# Nanobody mutations at the surface of a carboxypeptidase regulatory-like domain

The target is a carboxypeptidase regulatory-like domain-containing protein from a Gemmatimonadota bacterium: MMRRFPLITLLISVGCSSSSSTEPAACTKEYVYGLHAQITDARNDSAIAQGTILTLQEGSYQEVVTESWDGLMMLGAGERPGEYSVTAERLGYDRWTMSGVEILSDGCHVIPVSLRVQMAPAS

The starting binder is a 126-residue nanobody (VHH): DVQLVESGGGLVQAGGSLRVSCAASGRNFSPVLMGWFRQAPGKEREFVAAIFWGNGNTYYADSVKGRFTISRDSAKNTVYLQMNSLKPEDTAVYYCAAFALEYDPETGTTTLNLYWGQGTQVTVSS

Predicted starting complex, target first:
Amino acid sequence: MMRRFPLITLLISVGCSSSSSTEPAACTKEYVYGLHAQITDARNDSAIAQGTILTLQEGSYQEVVTESWDGLMMLGAGERPGEYSVTAERLGYDRWTMSGVEILSDGCHVIPVSLRVQMAPAS
Amino acid sequence: DVQLVESGGGLVQAGGSLRVSCAASGRNFSPVLMGWFRQAPGKEREFVAAIFWGNGNTYYADSVKGRFTISRDSAKNTVYLQMNSLKPEDTAVYYCAAFALEYDPETGTTTLNLYWGQGTQVTVSS
């Protein structure tokens, strides 16, 4: 088992069948993240995404996210639909987890899900 | 089984500087985040600073910004905290902490685990 999070950029031209009556209405070329997690301190709502480790798990798939945006947002499940367990961990905070996070696709892109992650300081 | 060992604590005059180190050792692990907490007598343990192992991004508690600098030596699995302009209120036991990914070859699973060091005393006299 690999401990790395293999972002195997195996770009498989998966099912690029141009079925005639279902010609895609030209999917945009954007790269869409399925999970948009807002990370805040549960006591005071301060933005604490910087320094948080967000883990998405679906079966054997594991994605570890350490990048954050504006100290508030962490993004995951890029163009990957699925049903995830999501865990947030930060030094000095209780572990936060939520299972059953379902990310769907509209046939072109994942449909983003916003998740409000309110982390409690460890006692 | 990861171990964290702090060193470099001591007594220093107010306004002075001190550098503490924390070395991580063990098998089948990869650090993700390492950092420092401190605990003064009668107070709760508080976050000081942390650094991400991959990209080197750092973050600090407001009380130490501009005075403390965290850095790393990836080859030695070691994190450093340079403490400048020290004040008596910085007196505390400084604990190293780390999140690390650990691989279990028996199950093929990888888990993110939290580790703590035993602490090193920093005393800032007036």

Numbering is sequential along each chain and follows no antibody scheme. All structures and binding effects are computed estimates, and experiments would be needed to confirm them.

The site combines target strand residues, including I53, Q62 and E89, with loop residues, including Q50, G51, T66, R90, L91 and G92. In the starting design, binder V32, L33, F99 and L112 surround target I53, while binder L33, F37, A97 and F99 lie against target L91. In CDR2, F52 meets target G51 and T66, and Y59 covers target Q50 and G51. Hydrogen bonds join binder N55 to target E67 and the backbone of binder T110 to target Q62.

Each round mutates the working design, the best binder so far, and is judged against it.

## Round 1: F99→Y

With F99→Y in CDR3, predicted affinity decreases. The phenylalanine rests against target I53, E89, R90 and L91, whereas the tyrosine variant cannot be placed with confidence. The added hydroxyl may be hard to accommodate so close to two hydrophobic side chains. F99 stays.

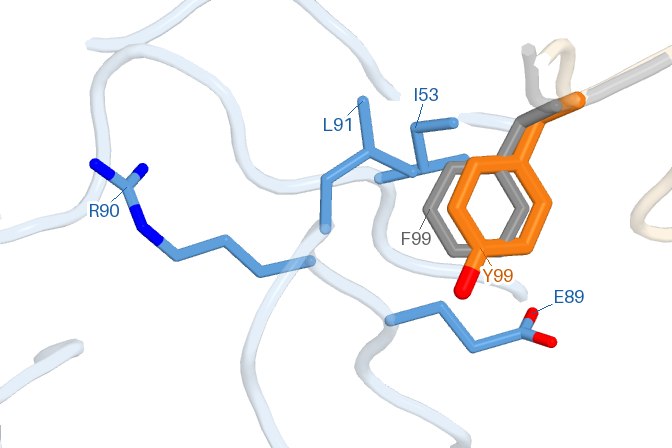
F99→Y beside target I53, E89, R90 and L91, with the old side chain in gray, the new one in orange and target residues in blue. Throughout, dashed lines are the polar contacts of just the one model drawn; the text counts only contacts that most of the models share.

## Round 2: N57→D

N57→D in CDR2 decreases predicted affinity. The asparagine has no stable contact with the target, and the variant's binding mode is uncertain. Aspartate adds a negative charge that target E67 might repel, although no modelled contact establishes this. The mutation is dropped.

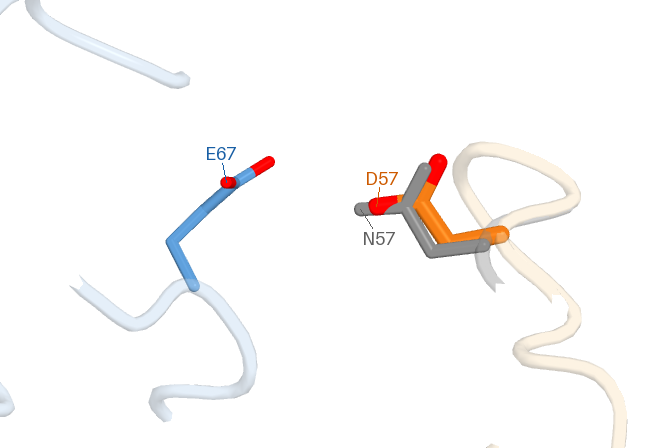
N57→D, shown with target E67.

## Round 3: G35→S

Predicted affinity decreases with G35→S in CDR1. The glycine makes no lasting target contact, and no reliable complex emerges with serine. Position 35 lies between binder L33 and F37, which both touch target L91, so even a small side chain could crowd that surface. Glycine is retained.

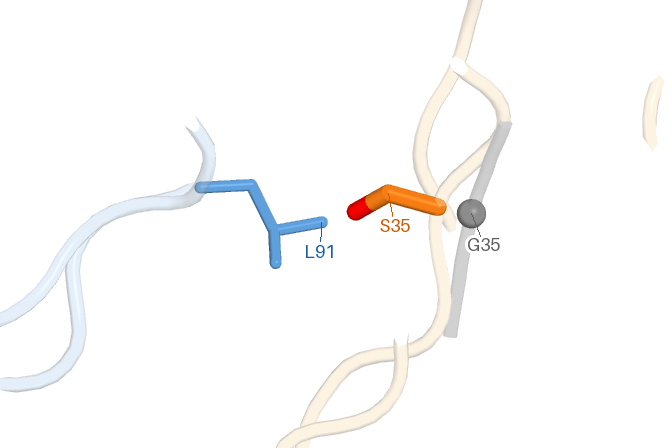
G35→S near target L91, with the variant overlaid on the working design's pose.

## Round 4: G54→S

The CDR2 mutation G54→S decreases predicted affinity and is discarded. G54 has no consistent partner on the target, and the variant's placement is unresolved, so contacts do not explain the loss. The loop may need a backbone shape that glycine adopts more easily.

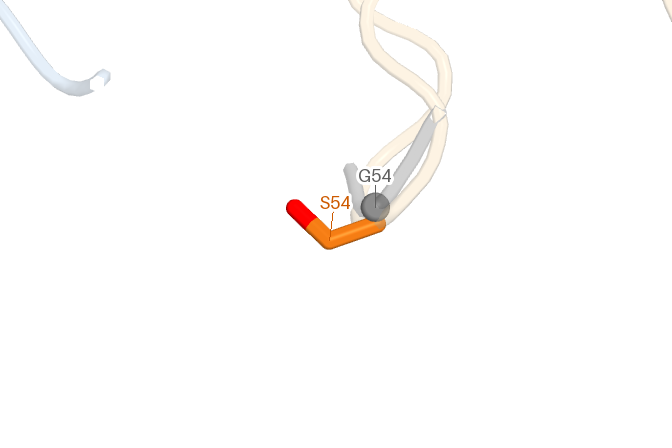
G54→S, with no target residue close enough to be drawn.

## Round 5: N28→G

After N28→G in CDR1, predicted affinity decreases. The asparagine does not steadily engage the target, and the glycine variant has no well-defined bound position. Extra loop flexibility is a possible cost, but the contacts offer no evidence for it. N28 remains.

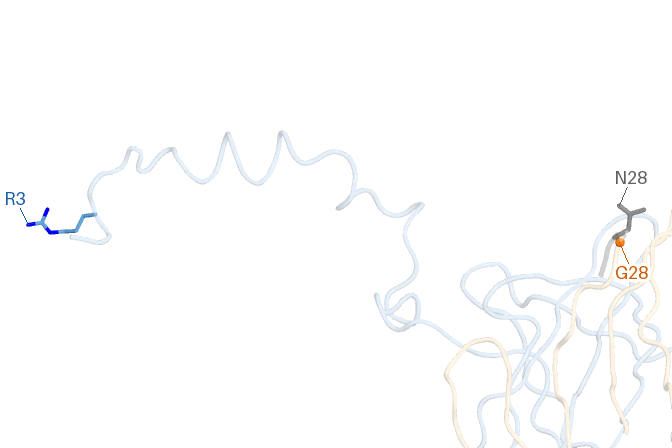
N28→G, shown with target R3.

## Round 6: L114→F

L114→F in CDR3 brings a decrease in predicted affinity. Leucine only grazes target L91, and the contacts of phenylalanine cannot be assigned reliably. A larger, more rigid side chain may fit poorly among the binder residues already gathered around L91. The working design keeps leucine.

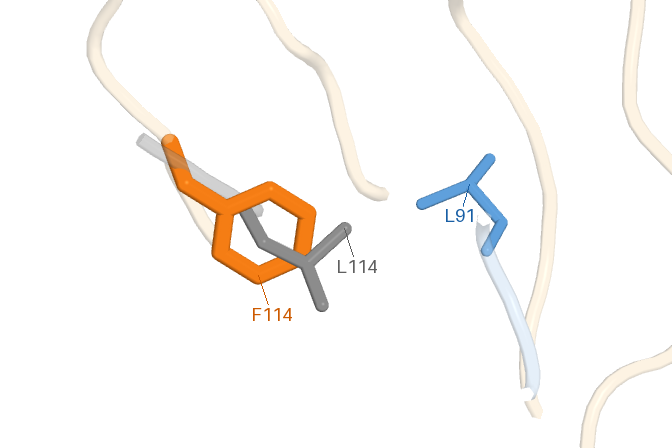
L114→F beside target L91.

## Round 7: Y59→G

With Y59→G in CDR2, predicted affinity decreases. The tyrosine lies against target Q50 and G51, and without it the model settles on no dependable complex. Target G51 has no side chain, leaving backbone that a flat ring can cover, and losing this cover probably contributes. Y59 stays.

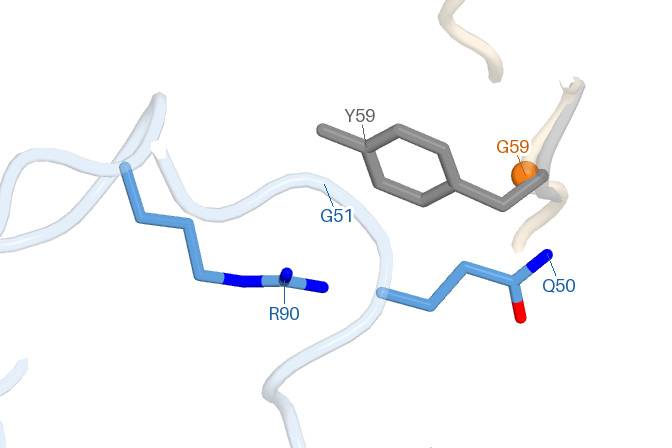
Y59→G overlaid on the working design's pose, with target Q50, G51 and R90.

## Round 8: W53→M

W53→M in CDR2 increases predicted affinity. Neither residue holds a stable contact with the target, so the gain has no direct explanation at the interface. The smaller, more flexible methionine may help the loop position its neighbour F52. M53 enters the working design.

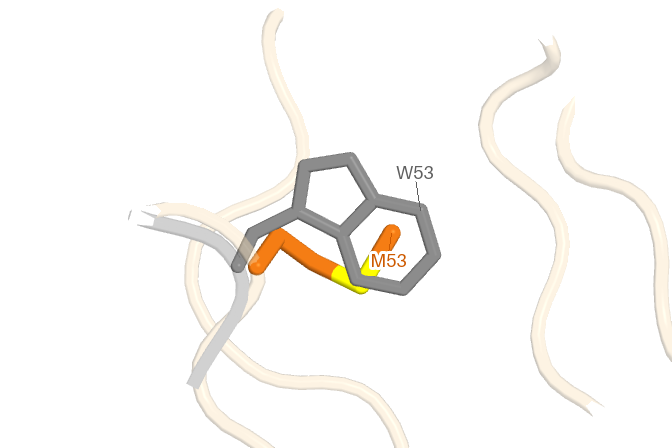
W53→M, with no target residue near enough to show.

## Round 9: L101→V

Predicted affinity decreases sharply with L101→V in CDR3. Leucine just reaches target Q62 and V64, while the valine variant has no trustworthy placement. Valine is shorter and branches closer to the backbone, so it may lose that reach or alter the loop's shape. L101 is kept.

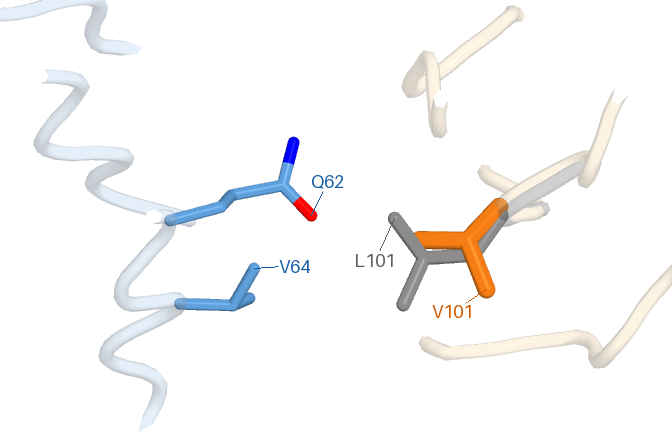
L101→V superimposed on the working design's pose, with target Q62 and V64.

## Round 10: V32→Q

V32→Q in CDR1 causes a large decrease in predicted affinity. Valine makes a hydrophobic contact with target I53, and the bound arrangement becomes uncertain with glutamine. A longer side chain ending in a polar amide is probably a poor partner for isoleucine, which cannot satisfy its hydrogen bonds. V32 remains.

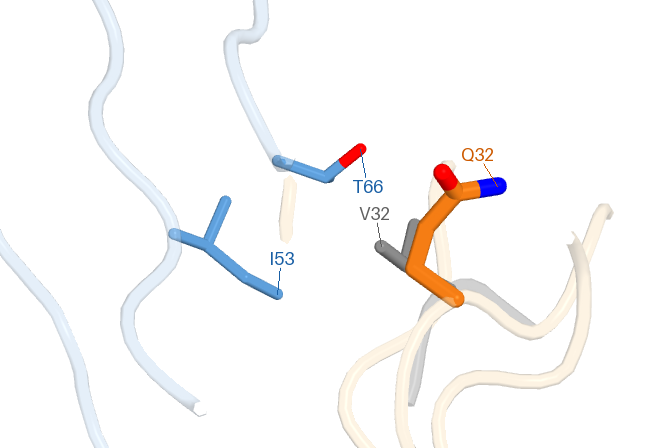
V32→Q beside target I53 and T66.

## Round 11: T58→S

With T58→S in CDR2, predicted affinity increases. Threonine brushes target Q50, whereas serine has no persistent contact, and binder Y59 also loses a hydrogen bond to the backbone of target G51. These losses do not explain the gain, though removing the methyl group may let the local backbone relax. S58 is carried forward with M53.

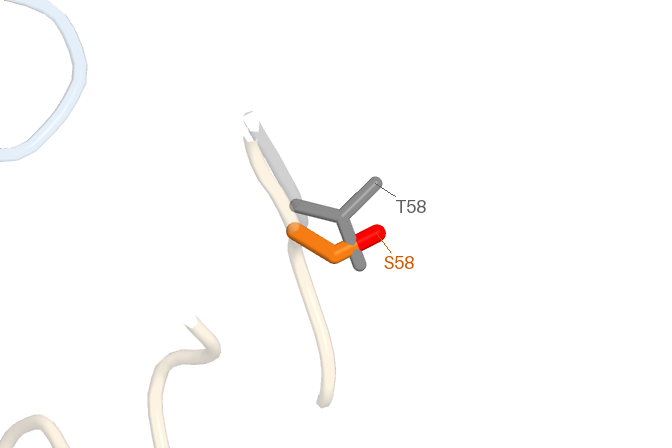
T58→S, with no target residue within drawing range.

## Round 12: Y59→H

Y59→H decreases predicted affinity substantially. Tyrosine covers target Q50 and G51, but the histidine variant yields no convincing complex. Together with the glycine result, this suggests that the loop is best served by a broad aromatic surface, which the smaller, more polar histidine does not supply. Tyrosine is retained.

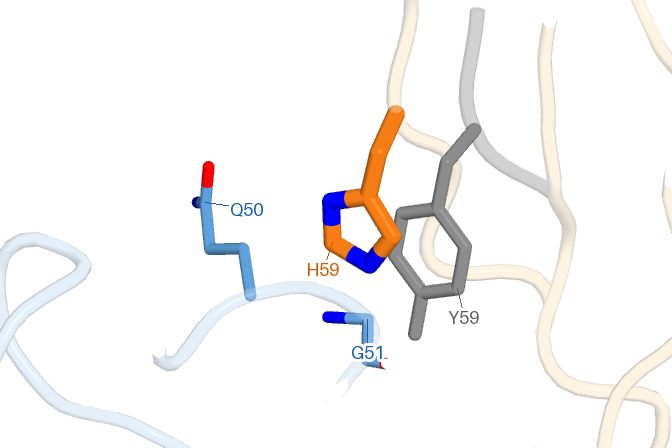
Y59→H beside target Q50 and G51.

## Round 13: A98→Y

A large decrease in predicted affinity follows A98→Y in CDR3. Neither residue steadily touches the target. Binder Y59 regains its hydrogen bond to the backbone of target G51 and now also meets target R90, so the visible contact changes do not account for the loss. The bulky ring may strain the base of CDR3. A98 stays.

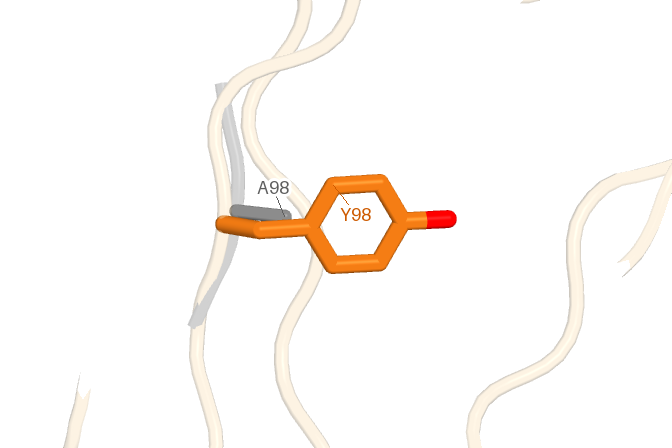
A98→Y, with no target residue close enough to appear.

## Round 14: F99→T

Predicted affinity decreases steeply with F99→T. The mutation removes the ring that spans target I53, E89, R90 and L91, and the variant cannot be positioned reliably. Threonine is probably too small and polar to bridge this surface. Since tyrosine also loses, the position appears to favor a side chain that is both large and nonpolar, and F99 is kept.

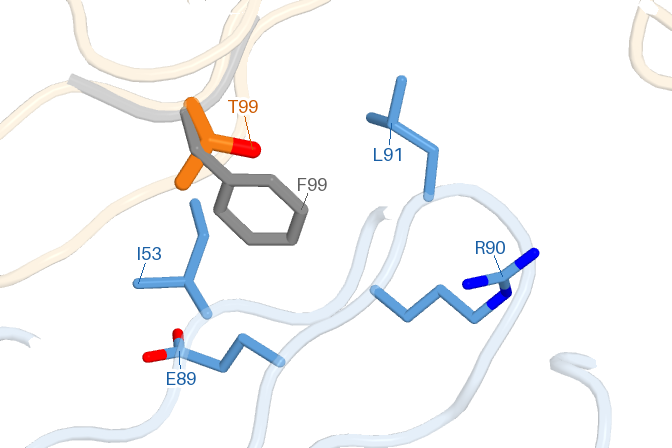
F99→T overlaid on the working design's pose, with target I53, E89, R90 and L91.

## Round 15: P31→V

P31→V in CDR1 increases predicted affinity and is adopted. Neither residue has a lasting target contact, but binder Y59 gains packing against target R90. That contact also appears with the unfavorable A98→Y, so it does not guarantee a gain. Releasing proline's backbone constraint may help the adjacent V32 and L33 settle on the target.

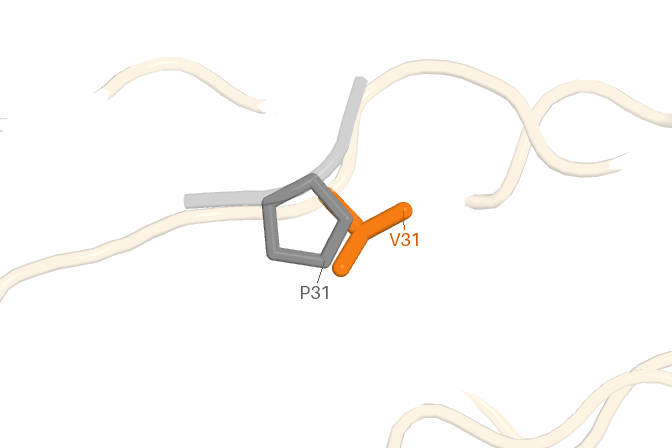
P31→V, with no target residue near enough to be drawn.

## The design with P31→V + W53→M + T58→S

The best design overall carries P31→V + W53→M + T58→S: DVQLVESGGGLVQAGGSLRVSCAASGRNFSVVLMGWFRQAPGKEREFVAAIFMGNGNSYYADSVKGRFTISRDSAKNTVYLQMNSLKPEDTAVYYCAAFALEYDPETGTTTLNLYWGQGTQVTVSS

Its predicted affinity is far higher than that of the start, and its interface is modelled with confidence. The hydrophobic contacts still centre on target I53 and L91, with binder F52 now reaching I53 and binder L33 resting on L91 alone. Binder L101 packs against target V64, and binder Y59 against target G51 and R90. In this complex, the backbone of binder S58 also forms a hydrogen bond with target Q50.

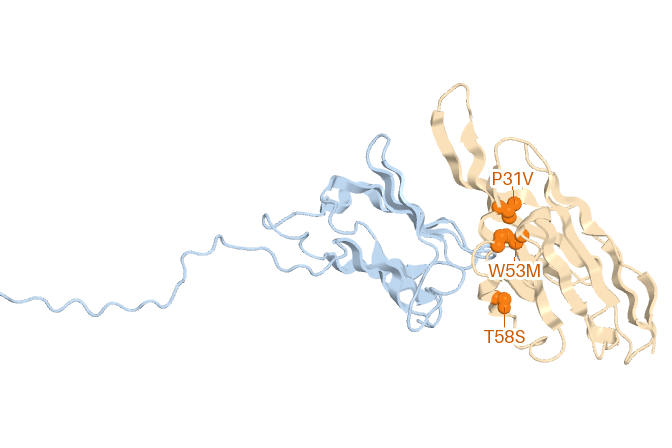
The whole final complex, with the target in pale blue, the binder in pale orange and the side chains from P31→V + W53→M + T58→S as orange spheres.

## What this target wants from a binder

The predictions favor nonpolar cover for target I53 and L91. Binder F99 bridges both, and phenylalanine is preferred there to tyrosine or threonine. Around it, binder V32, F52 and L112 meet I53, while binder L33 and F37 meet L91. Of these supporting positions only 32 is tested, and compact, hydrophobic valine is preferred to glutamine.

Beyond this core, the predictions favor tyrosine at binder position 59 over target G51, and leucine at binder position 101 to reach target V64. Modelled hydrogen bonds to target Q50 and Q62 come from the binder backbone at positions 58 and 110.

The changes to avoid are polar substitutions at binder positions 32 and 99, smaller side chains at 59 and 101, and aromatic bulk at 98 and 114. Serine at 35 or 54, glycine at 28 and aspartate at 57 are also disfavored. The predicted gains come from V31, M53 and S58, each next in sequence to a residue that packs against the target. The predictions therefore favor preserving the main contact side chains while adjusting their neighbours.